Researcher: The target is a PH domain-containing protein from Hyphomicrobiales: MASIQEAPSKLVLKAGSTTLTFDKDSGKAILQQKMLLWNKKPVEFPLSEIDDIAVKSDVDGMSGAPIHHSVMHRRNGEITVLTTEEAKDAAETVKKLRGFVGLQS

The starting design is a nanobody: QVQLVETGGGLVQAGGSLRLSCATSGFTISDYYMGWYRQAPGKERELVASIPPGGSTAYADSVKGRFTISRDNAKNTISLEMNSLKPDDTAVYYCNIEFYDGFYIRNWGQGTQVTVSS

Here is the predicted structure of the unmutated complex.
């Protein structure tokens, strides 16, 4: 279950042991994971490395229930920041993140 | 920085063998789900083999008995030993690493070409 904290120049997502911070002052995203031994220091990447943030929807083949993901696409990877059965929650998260980092539409 | 670099691809005759290697840096692989995927022209990228942190390796049905995934934690590498290669195994092979802790995170290497001629 993710939480979102927003300040004028920073937006912070927390889920499990992972913190992802979007920092407009530095122009960087900062990923800190306690479970990632390679990351006793935060891993940083430029906000410009974010190619898109979008909803990806699936249908569970067994139940037919929709599942919605808020996905951040980077050049060589992806981060799914929310998975939910509520389409509006996935869409709202995408909209907030896109607005904060400056992606159009 | 997290990097994954695949090596070991090339041209090989049907029935031959290749060993792919994925060198990683910026993390310690023993705690992560890692795998090999492949993508042939005009097809979707598909899972070939996976190796979970503490767990059982798994294989696509099309490669079971012919391919073996392994992990060398001291060298921070995973490998794919490919035997009895068929022309249908021709593809670009990608190493990946996946993280599941509140977020789902995937990172990919650049890929290495495997071409199996008849």
């Amino acid at each position: 279950m993710a939480s979102i904290q927003e300040a004028p120049s920073k937006l912070v997502l927390k889920a499990g042991s992972t913190t992802l911070t979007f920092d407009k002052d530095s122009g960087k995203a900062i990923l800190q994971q306690k479970m990632l031994l390679w990351n006793k220091k935060p891993v940083e990447f430029p906000l410009s490395e974010i190619d898109d943030i979008a909803v990806k929807s699936d249908v569970d083949g067994m139940s037919g229930a929709p599942i919605h993901h808020s996905v951040m696409h980077r050049r060589n990877g992806e981060i799914t920041v929310l998975t939910t059965e509520e389409a509006k929650d996935a869409a709202e998260t995408v909209k907030k993140l896109r607005g904060f980092v400056g992606l159009q539409s | 920085q997290v990097q994954l670099v695949e090596t070991g691809g090339g041209l090989v005759q049907a029935g031959g063998s290749l060993r792919l290697s994925c060198a990683t840096s910026g993390f310690t692989i023993s705690d992560y789900y890692m795998g090999w995927y492949r993508q042939a022209p005009g097809k979707e990228r598909e899972l070939v083999a996976s190796i979970p942190p503490g767990g059982s390796t798994a294989y696509a049905d099309s490669v079971k008995g012919r391919f073996t995934i392994s992990r060398d934690n001291a060298k921070n590498t995973i490998s794919l030993e490919m035997n009895s290669l068929k022309p249908d195994d021709t593809a670009v092979y990608y190493c990946n690493i996946e993280f599941y802790d509140g977020f789902y995170i995937r990172n990919w290497g650049q890929g290495t070409q495997v071409t199996v001629s008849s």

With each chain numbered sequentially, how does the nanobody sit?

Modeller: The complexes are computer models, so every structure and outcome here is predicted rather than measured. The binder's CDR3 runs alongside a target strand, with backbone hydrogen bonds from Y104 to target T80, R106 to E78, and framework W108 to loop residue N76. R106 also forms a salt bridge with E78. Binder F103 nestles among target L13, K14, A15, T18, L20 and V81, while I105 rests on L31 and I79. Binder D101 hydrogen-bonds to target S17 and T18, and Y32 in CDR1 touches target L36.

Researcher: What does Y32S do in CDR1?

Modeller: The modelled interface deteriorates sharply. Serine gives up the ring that lies against target L36, and the mutant finds no reliable binding position. The lost contact may contribute, though this does not establish that the position needs a ring. The start remains the working design.

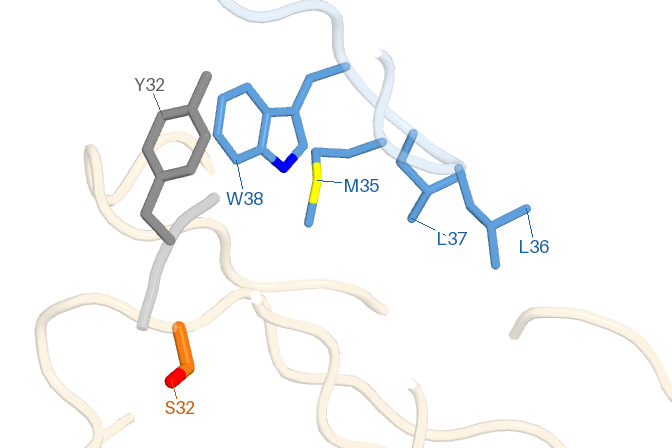
Y32S near target M35, L36, L37 and W38, with the old side chain gray, the new one orange and target residues blue. The close-ups each come from a single predicted structure, whose polar contacts are dashed; some don't hold up in repeat predictions, and the text doesn't count them.

Researcher: And F27W, in the same loop?

Modeller: Computed binding goes up. Phenylalanine has no consistent contact with the target, whereas tryptophan reaches target V43, probably because its larger ring spans the gap to that nonpolar side chain. Elsewhere, binder D31 gains a salt bridge with target K40, and F103 adds contact with T19. This mutant becomes the working design.

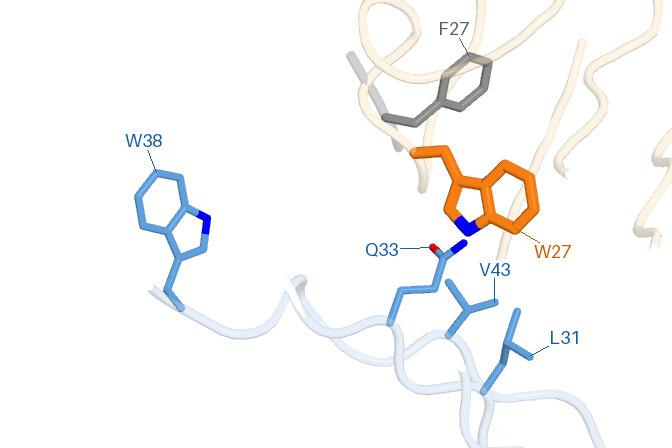
F27W with target L31, Q33, W38 and V43.

Researcher: How does F103Y fare in CDR3?

Modeller: It is predicted to be severely damaging, with no convincing complex. F103 sits in a largely nonpolar pocket that includes target L13, A15, L20 and V81. Tyrosine adds only a hydroxyl, which may lack either room or a hydrogen-bonding partner there. Phenylalanine stays.

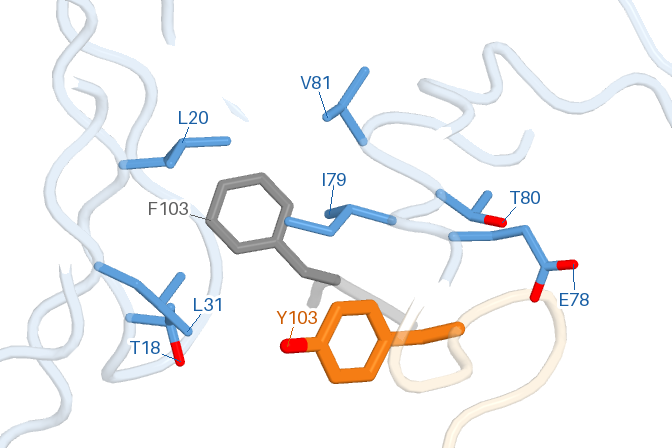
F103Y laid onto the earlier pose, with target T18, L20, L31, I79 and V81.

Researcher: What about D31L in CDR1?

Modeller: That mutant underperforms badly in silico and is set aside. Aspartate lies against target K40 and pairs with its positive charge. Leucine cannot form that salt bridge, a plausible reason why no dependable pose emerges on this version of the loop.

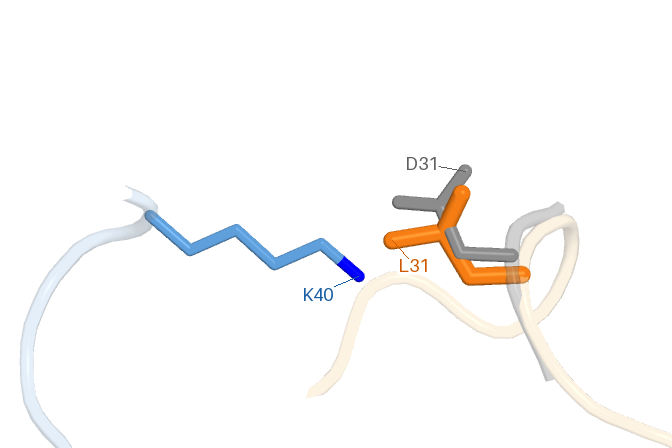
D31L superimposed on the earlier pose, beside target K40.

Researcher: What happens with F99L in CDR3?

Modeller: Computed binding goes down steeply. The phenylalanine rests on target Q33, and with leucine the complex cannot be placed with confidence. A flat ring may cover the glutamine side chain better than a smaller, branched group can. F99 is retained.

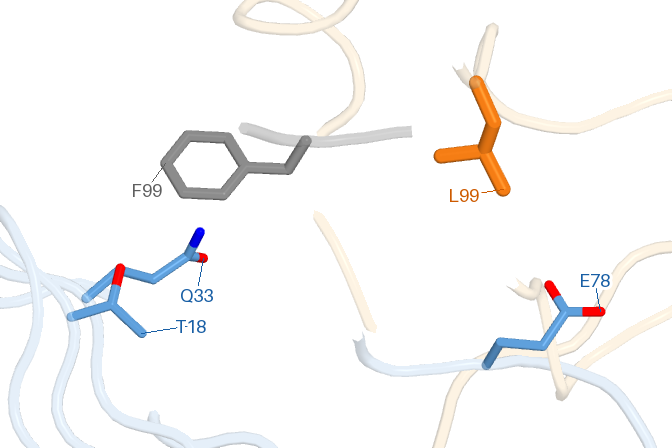
F99L laid onto the earlier pose, with target T18, Q33 and E78.

Researcher: And Y104L, further along CDR3?

Modeller: It is predicted to be tolerated, with essentially no change. The hydrogen bond to target T80 runs between backbones, so leucine makes it just as tyrosine does. Binder F103 loses its contact with target T19. With no gain, the working design keeps tyrosine.

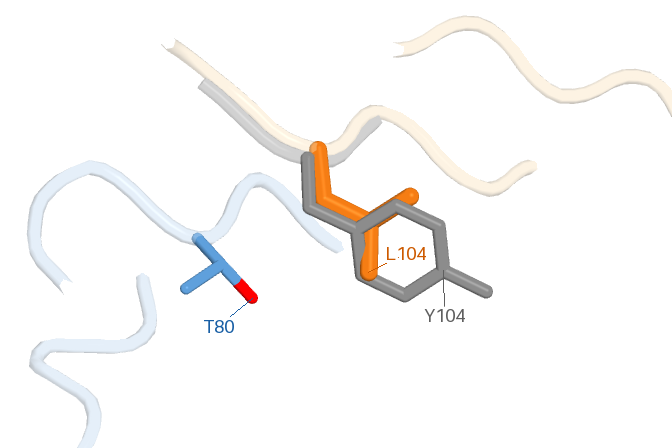
Y104L next to target T80.

Researcher: R106K keeps the positive charge. How does it compare?

Modeller: The modelled interface deteriorates greatly, leaving no credible pose. In the working design, R106 holds target E78 through a backbone bond that lysine could also make, so that contact does not explain the result. Arginine's broader charged group, which pairs with E78 in the starting model, may matter. It stays.

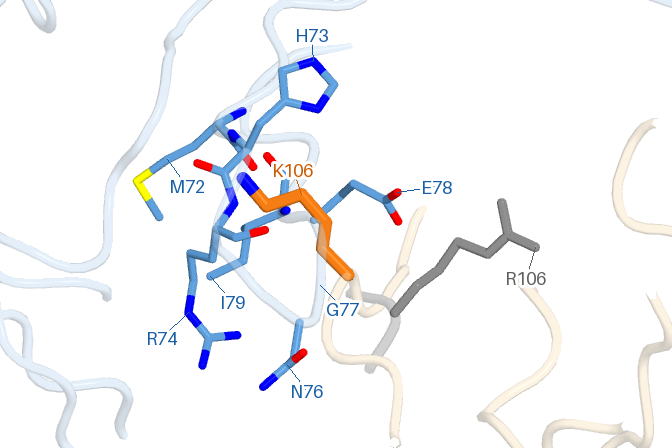
R106K overlaid on the earlier pose, with target R74, N76, G77, E78 and I79.

Researcher: What does Y104H give?

Modeller: It underperforms by a wide margin in silico and is dropped. Tyrosine's backbone bond to target T80 should be available to histidine too, yet the mutant has no well-defined placement. The smaller, more polar ring may support the loop less well, but the contacts leave the cause open.

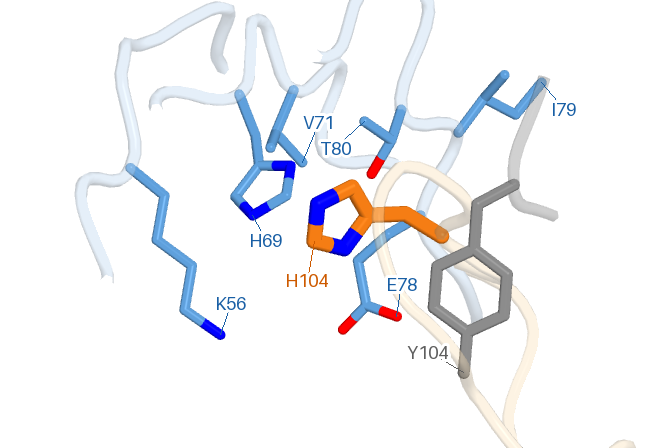
Y104H laid onto the earlier pose, with target K56, H69, V71, E78 and T80.

Researcher: And the neighbouring replacement, I105P?

Modeller: Computed binding goes down drastically, and no trustworthy pose remains. Isoleucine fits against the hydrophobic target residues L31 and I79. Proline has less reach and constrains the backbone between two residues bonded to the target strand, probably disturbing both packing and pairing. I105 is kept.

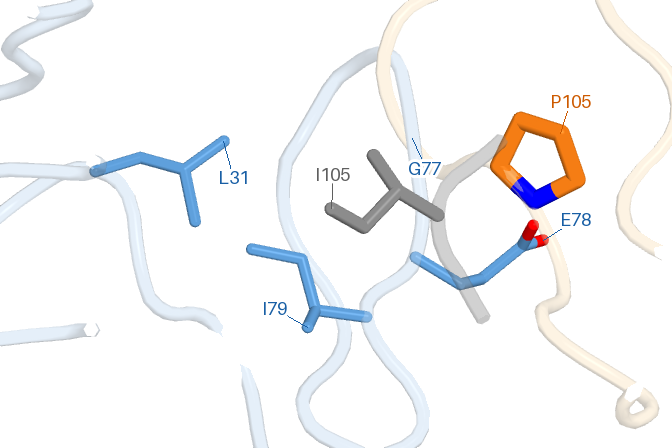
I105P superimposed on the earlier pose, with target L31, G77, E78 and I79.

Researcher: Back in CDR1, what is the effect of G26Y?

Modeller: The modelled interface improves. Glycine only grazes target V43, while tyrosine lies against both V43 and K41, presumably supplying a surface for the valine and the lysine's carbon chain. Binder Q3 also meets V43, S25 hydrogen-bonds to K41, and D101 gains a hydrogen bond to T18. These gains appear to outweigh the loss of the D31 salt bridge with target K40, D101's bond to the S17 backbone and F103's contact with T19. The working design now carries G26Y and F27W.

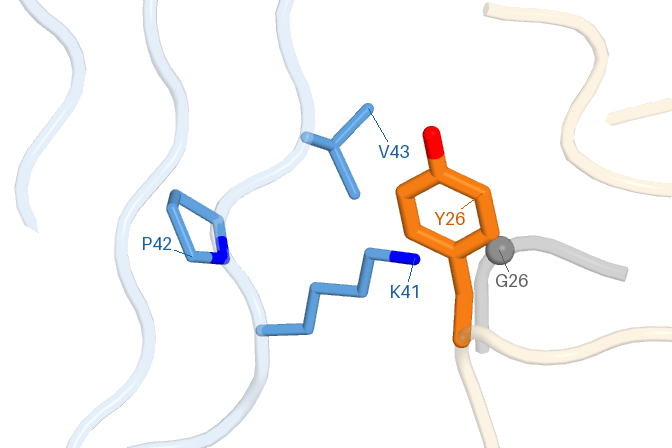
G26Y with target K41, P42 and V43.

Researcher: How does F103L do on that background?

Modeller: It underperforms in silico. Leucine still touches target A15, T18, L20, I79 and V81, but no longer reaches L13 or K14. Binder D101 trades a hydrogen bond to T18 for contact with S17, and Y104 settles against T80. Leucine seems to suit the pocket's chemistry without filling it, so F103 remains.

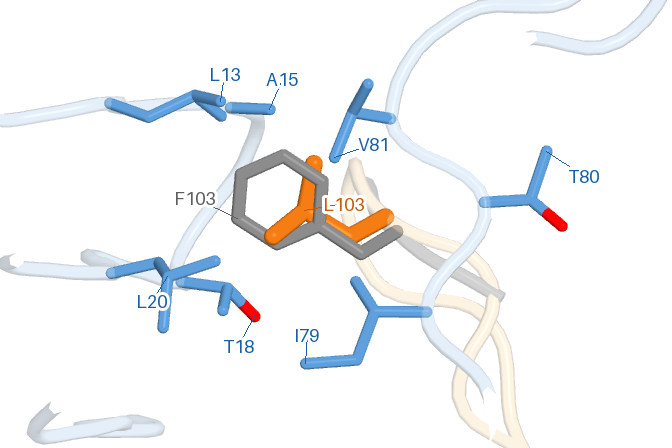
F103L among target L13, A15, T18, L20, I79 and V81.

Researcher: And F103W?

Modeller: That replacement is predicted to be highly damaging and is not kept. Phenylalanine is already enclosed by target residues from L13 to V81, and tryptophan yields no reliable complex. Together with tyrosine and leucine, this suggests a pocket closely matched to an unsubstituted phenyl ring.

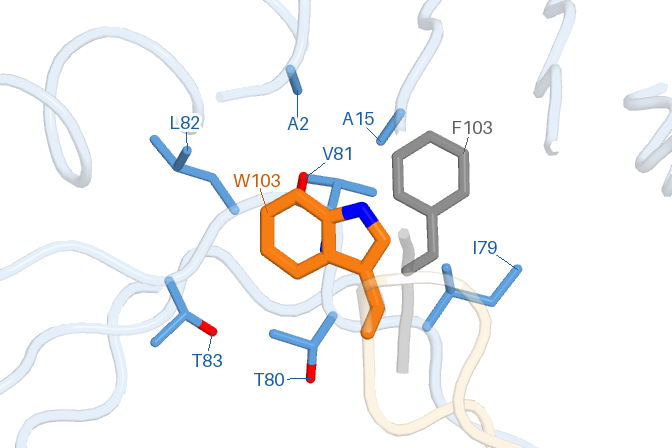
F103W laid onto the earlier pose, with target A15, I79, T80, V81 and L82.

Researcher: What comes of F99D?

Modeller: Computed binding goes down heavily, with no settled pose. Aspartate puts a small charged group where the ring covers target Q33. Since hydrophobic leucine also fares poorly here, the ring's size and shape probably count. The working design is unchanged.

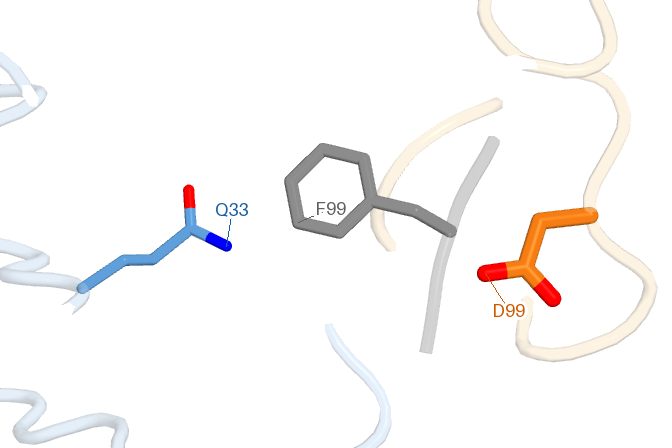
F99D overlaid on the earlier pose, beside target Q33.

Researcher: What does Y104L do now that Y26 is present?

Modeller: This time the modelled interface deteriorates markedly. Leucine preserves the backbone bond to target T80, and D101 regains contact with S17, while binder S25 loses its hydrogen bond to target K41. Those shifts hardly account for so large a drop. Tolerance in one background need not carry over to another, and tyrosine stays.

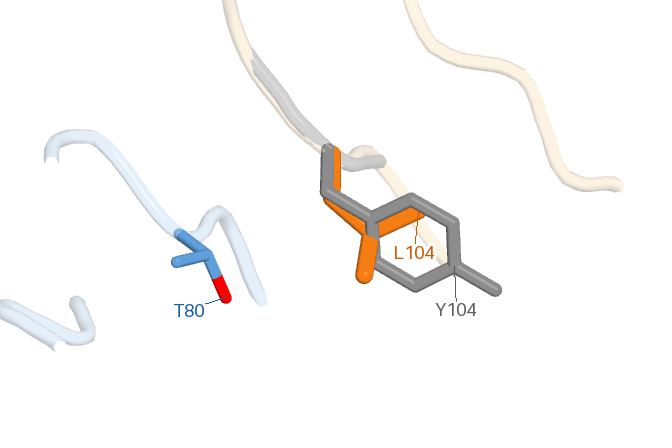
Y104L alongside target T80.

Researcher: What about G102F in CDR3?

Modeller: The mutant underperforms severely in silico, lacking any convincing placement. Glycine just brushes target A15 and G16. A bulky ring may crowd them, or the loop may need a backbone shape that glycine adopts most easily. G102 is retained.

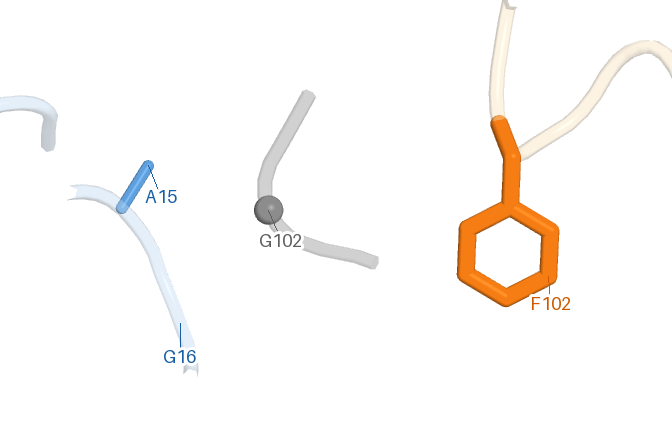
G102F laid onto the earlier pose, near target A15 and G16.

Researcher: And Y104P?

Modeller: It is predicted to be very damaging, and no dependable pose results. Y104 binds target T80 through its backbone. Proline lacks the amide hydrogen and restricts the chain's shape, so it probably disrupts that pairing. The mutant is discarded.

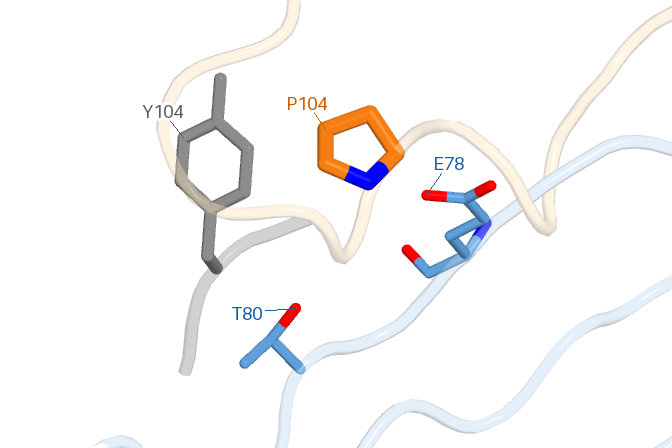
Y104P superimposed on the earlier pose, with target E78 and T80.

Researcher: How does I105P behave with Y26 in place?

Modeller: Computed binding again goes down sharply, without a credible complex. Isoleucine's contacts with target L31 and I79 are at stake as before, and the added CDR1 packing apparently cannot compensate for proline in this stretch. I105 stays.

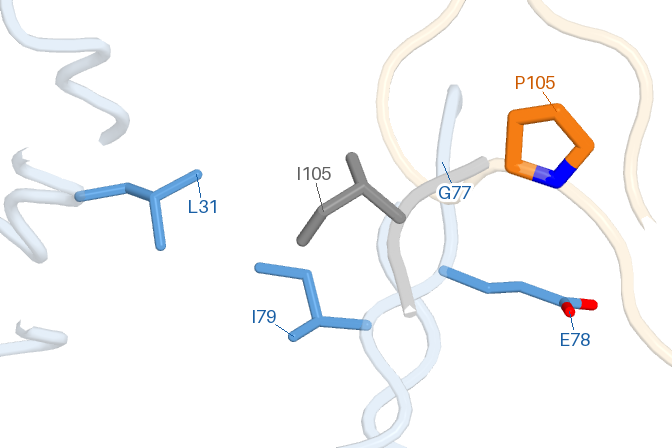
I105P laid onto the earlier pose, with target L31, G77, E78 and I79.

Researcher: And I105F at the same position?

Modeller: The modelled interface deteriorates, though less than with proline. Phenylalanine still meets target L31 and I79, but binder Q3 loses V43, S25 loses its bond to K41, and D101 exchanges a bond to T18 for contact with S17. The larger ring may nudge the nanobody out of position. Isoleucine is kept.

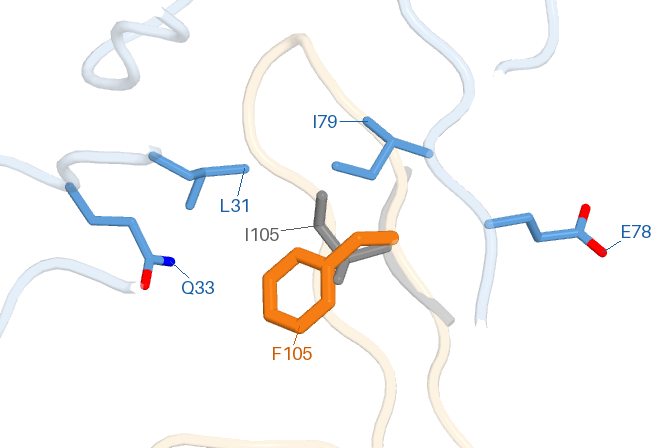
I105F with target L31, Q33, E78 and I79.

Researcher: What does Y32K do in CDR1?

Modeller: It is predicted to be advantageous and joins the working design. Tyrosine at this stage hydrogen-bonds to target K40, whereas lysine has no persistent target contact. Binder Q3 gains a hydrogen bond to target R74, and F103 picks up L31 as I105 loses it. The bonds from binder S25 to K41 and D101 to S17 disappear. Any benefit seems indirect, and the contacts do not show why lysine helps here when serine hurts in the starting design.

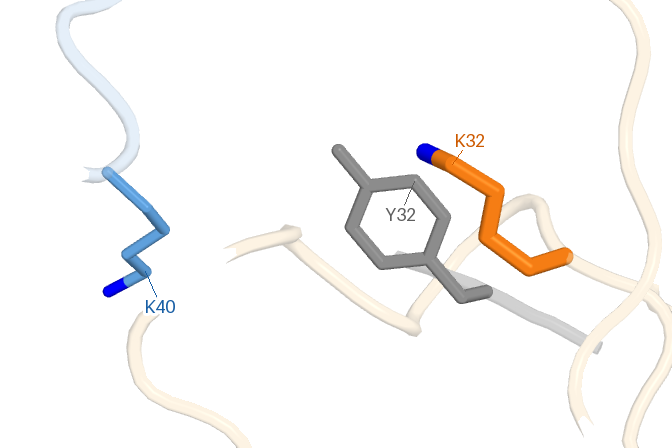
Y32K near target K40.

Researcher: Which design comes out best overall?

Modeller: The one combining G26Y, F27W and Y32K: QVQLVETGGGLVQAGGSLRLSCATSYWTISDKYMGWYRQAPGKERELVASIPPGGSTAYADSVKGRFTISRDNAKNTISLEMNSLKPDDTAVYYCNIEFYDGFYIRNWGQGTQVTVSS

It far outperforms the start in silico, although its predicted interface carries only moderate confidence.

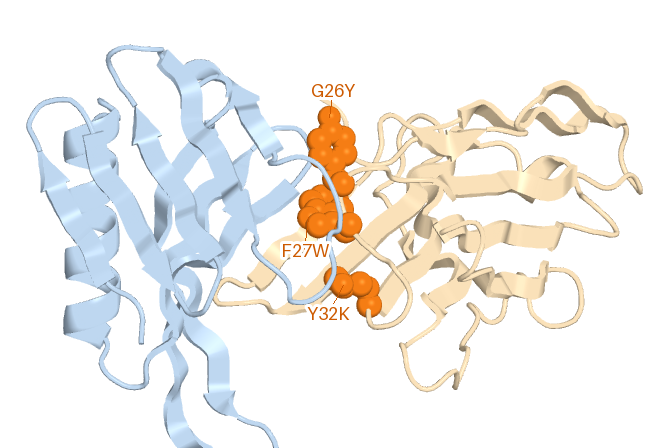
The whole final complex, with the target pale blue, the binder pale orange and side chains that differ from the start as orange spheres.

Researcher: What does this target want from a binder?

Modeller: The predictions favor a backbone that pairs with target T80, E78 and N76, here through binder positions 104, 106 and 108. Beside that stretch, they favor phenylalanine at 103 for the pocket around target L13, L20 and V81, and isoleucine at 105 against I79. Arginine at 106 reaches E78, although it also lies near the like-charged K56. Tyrosine is the safest choice at 104, glycine at 102, and phenylalanine at 99 over target Q33.

In CDR1, they favor large aromatics: binder Y26 covers target K41, P42 and V43, while W27 touches V43 and hydrogen-bonds to Q33. Aspartate is preferred to leucine at 31, and lysine suits 32 in this background without a steady contact. The models argue against proline in the paired stretch, bulk at 102, and even conservative replacements at 103 and 106.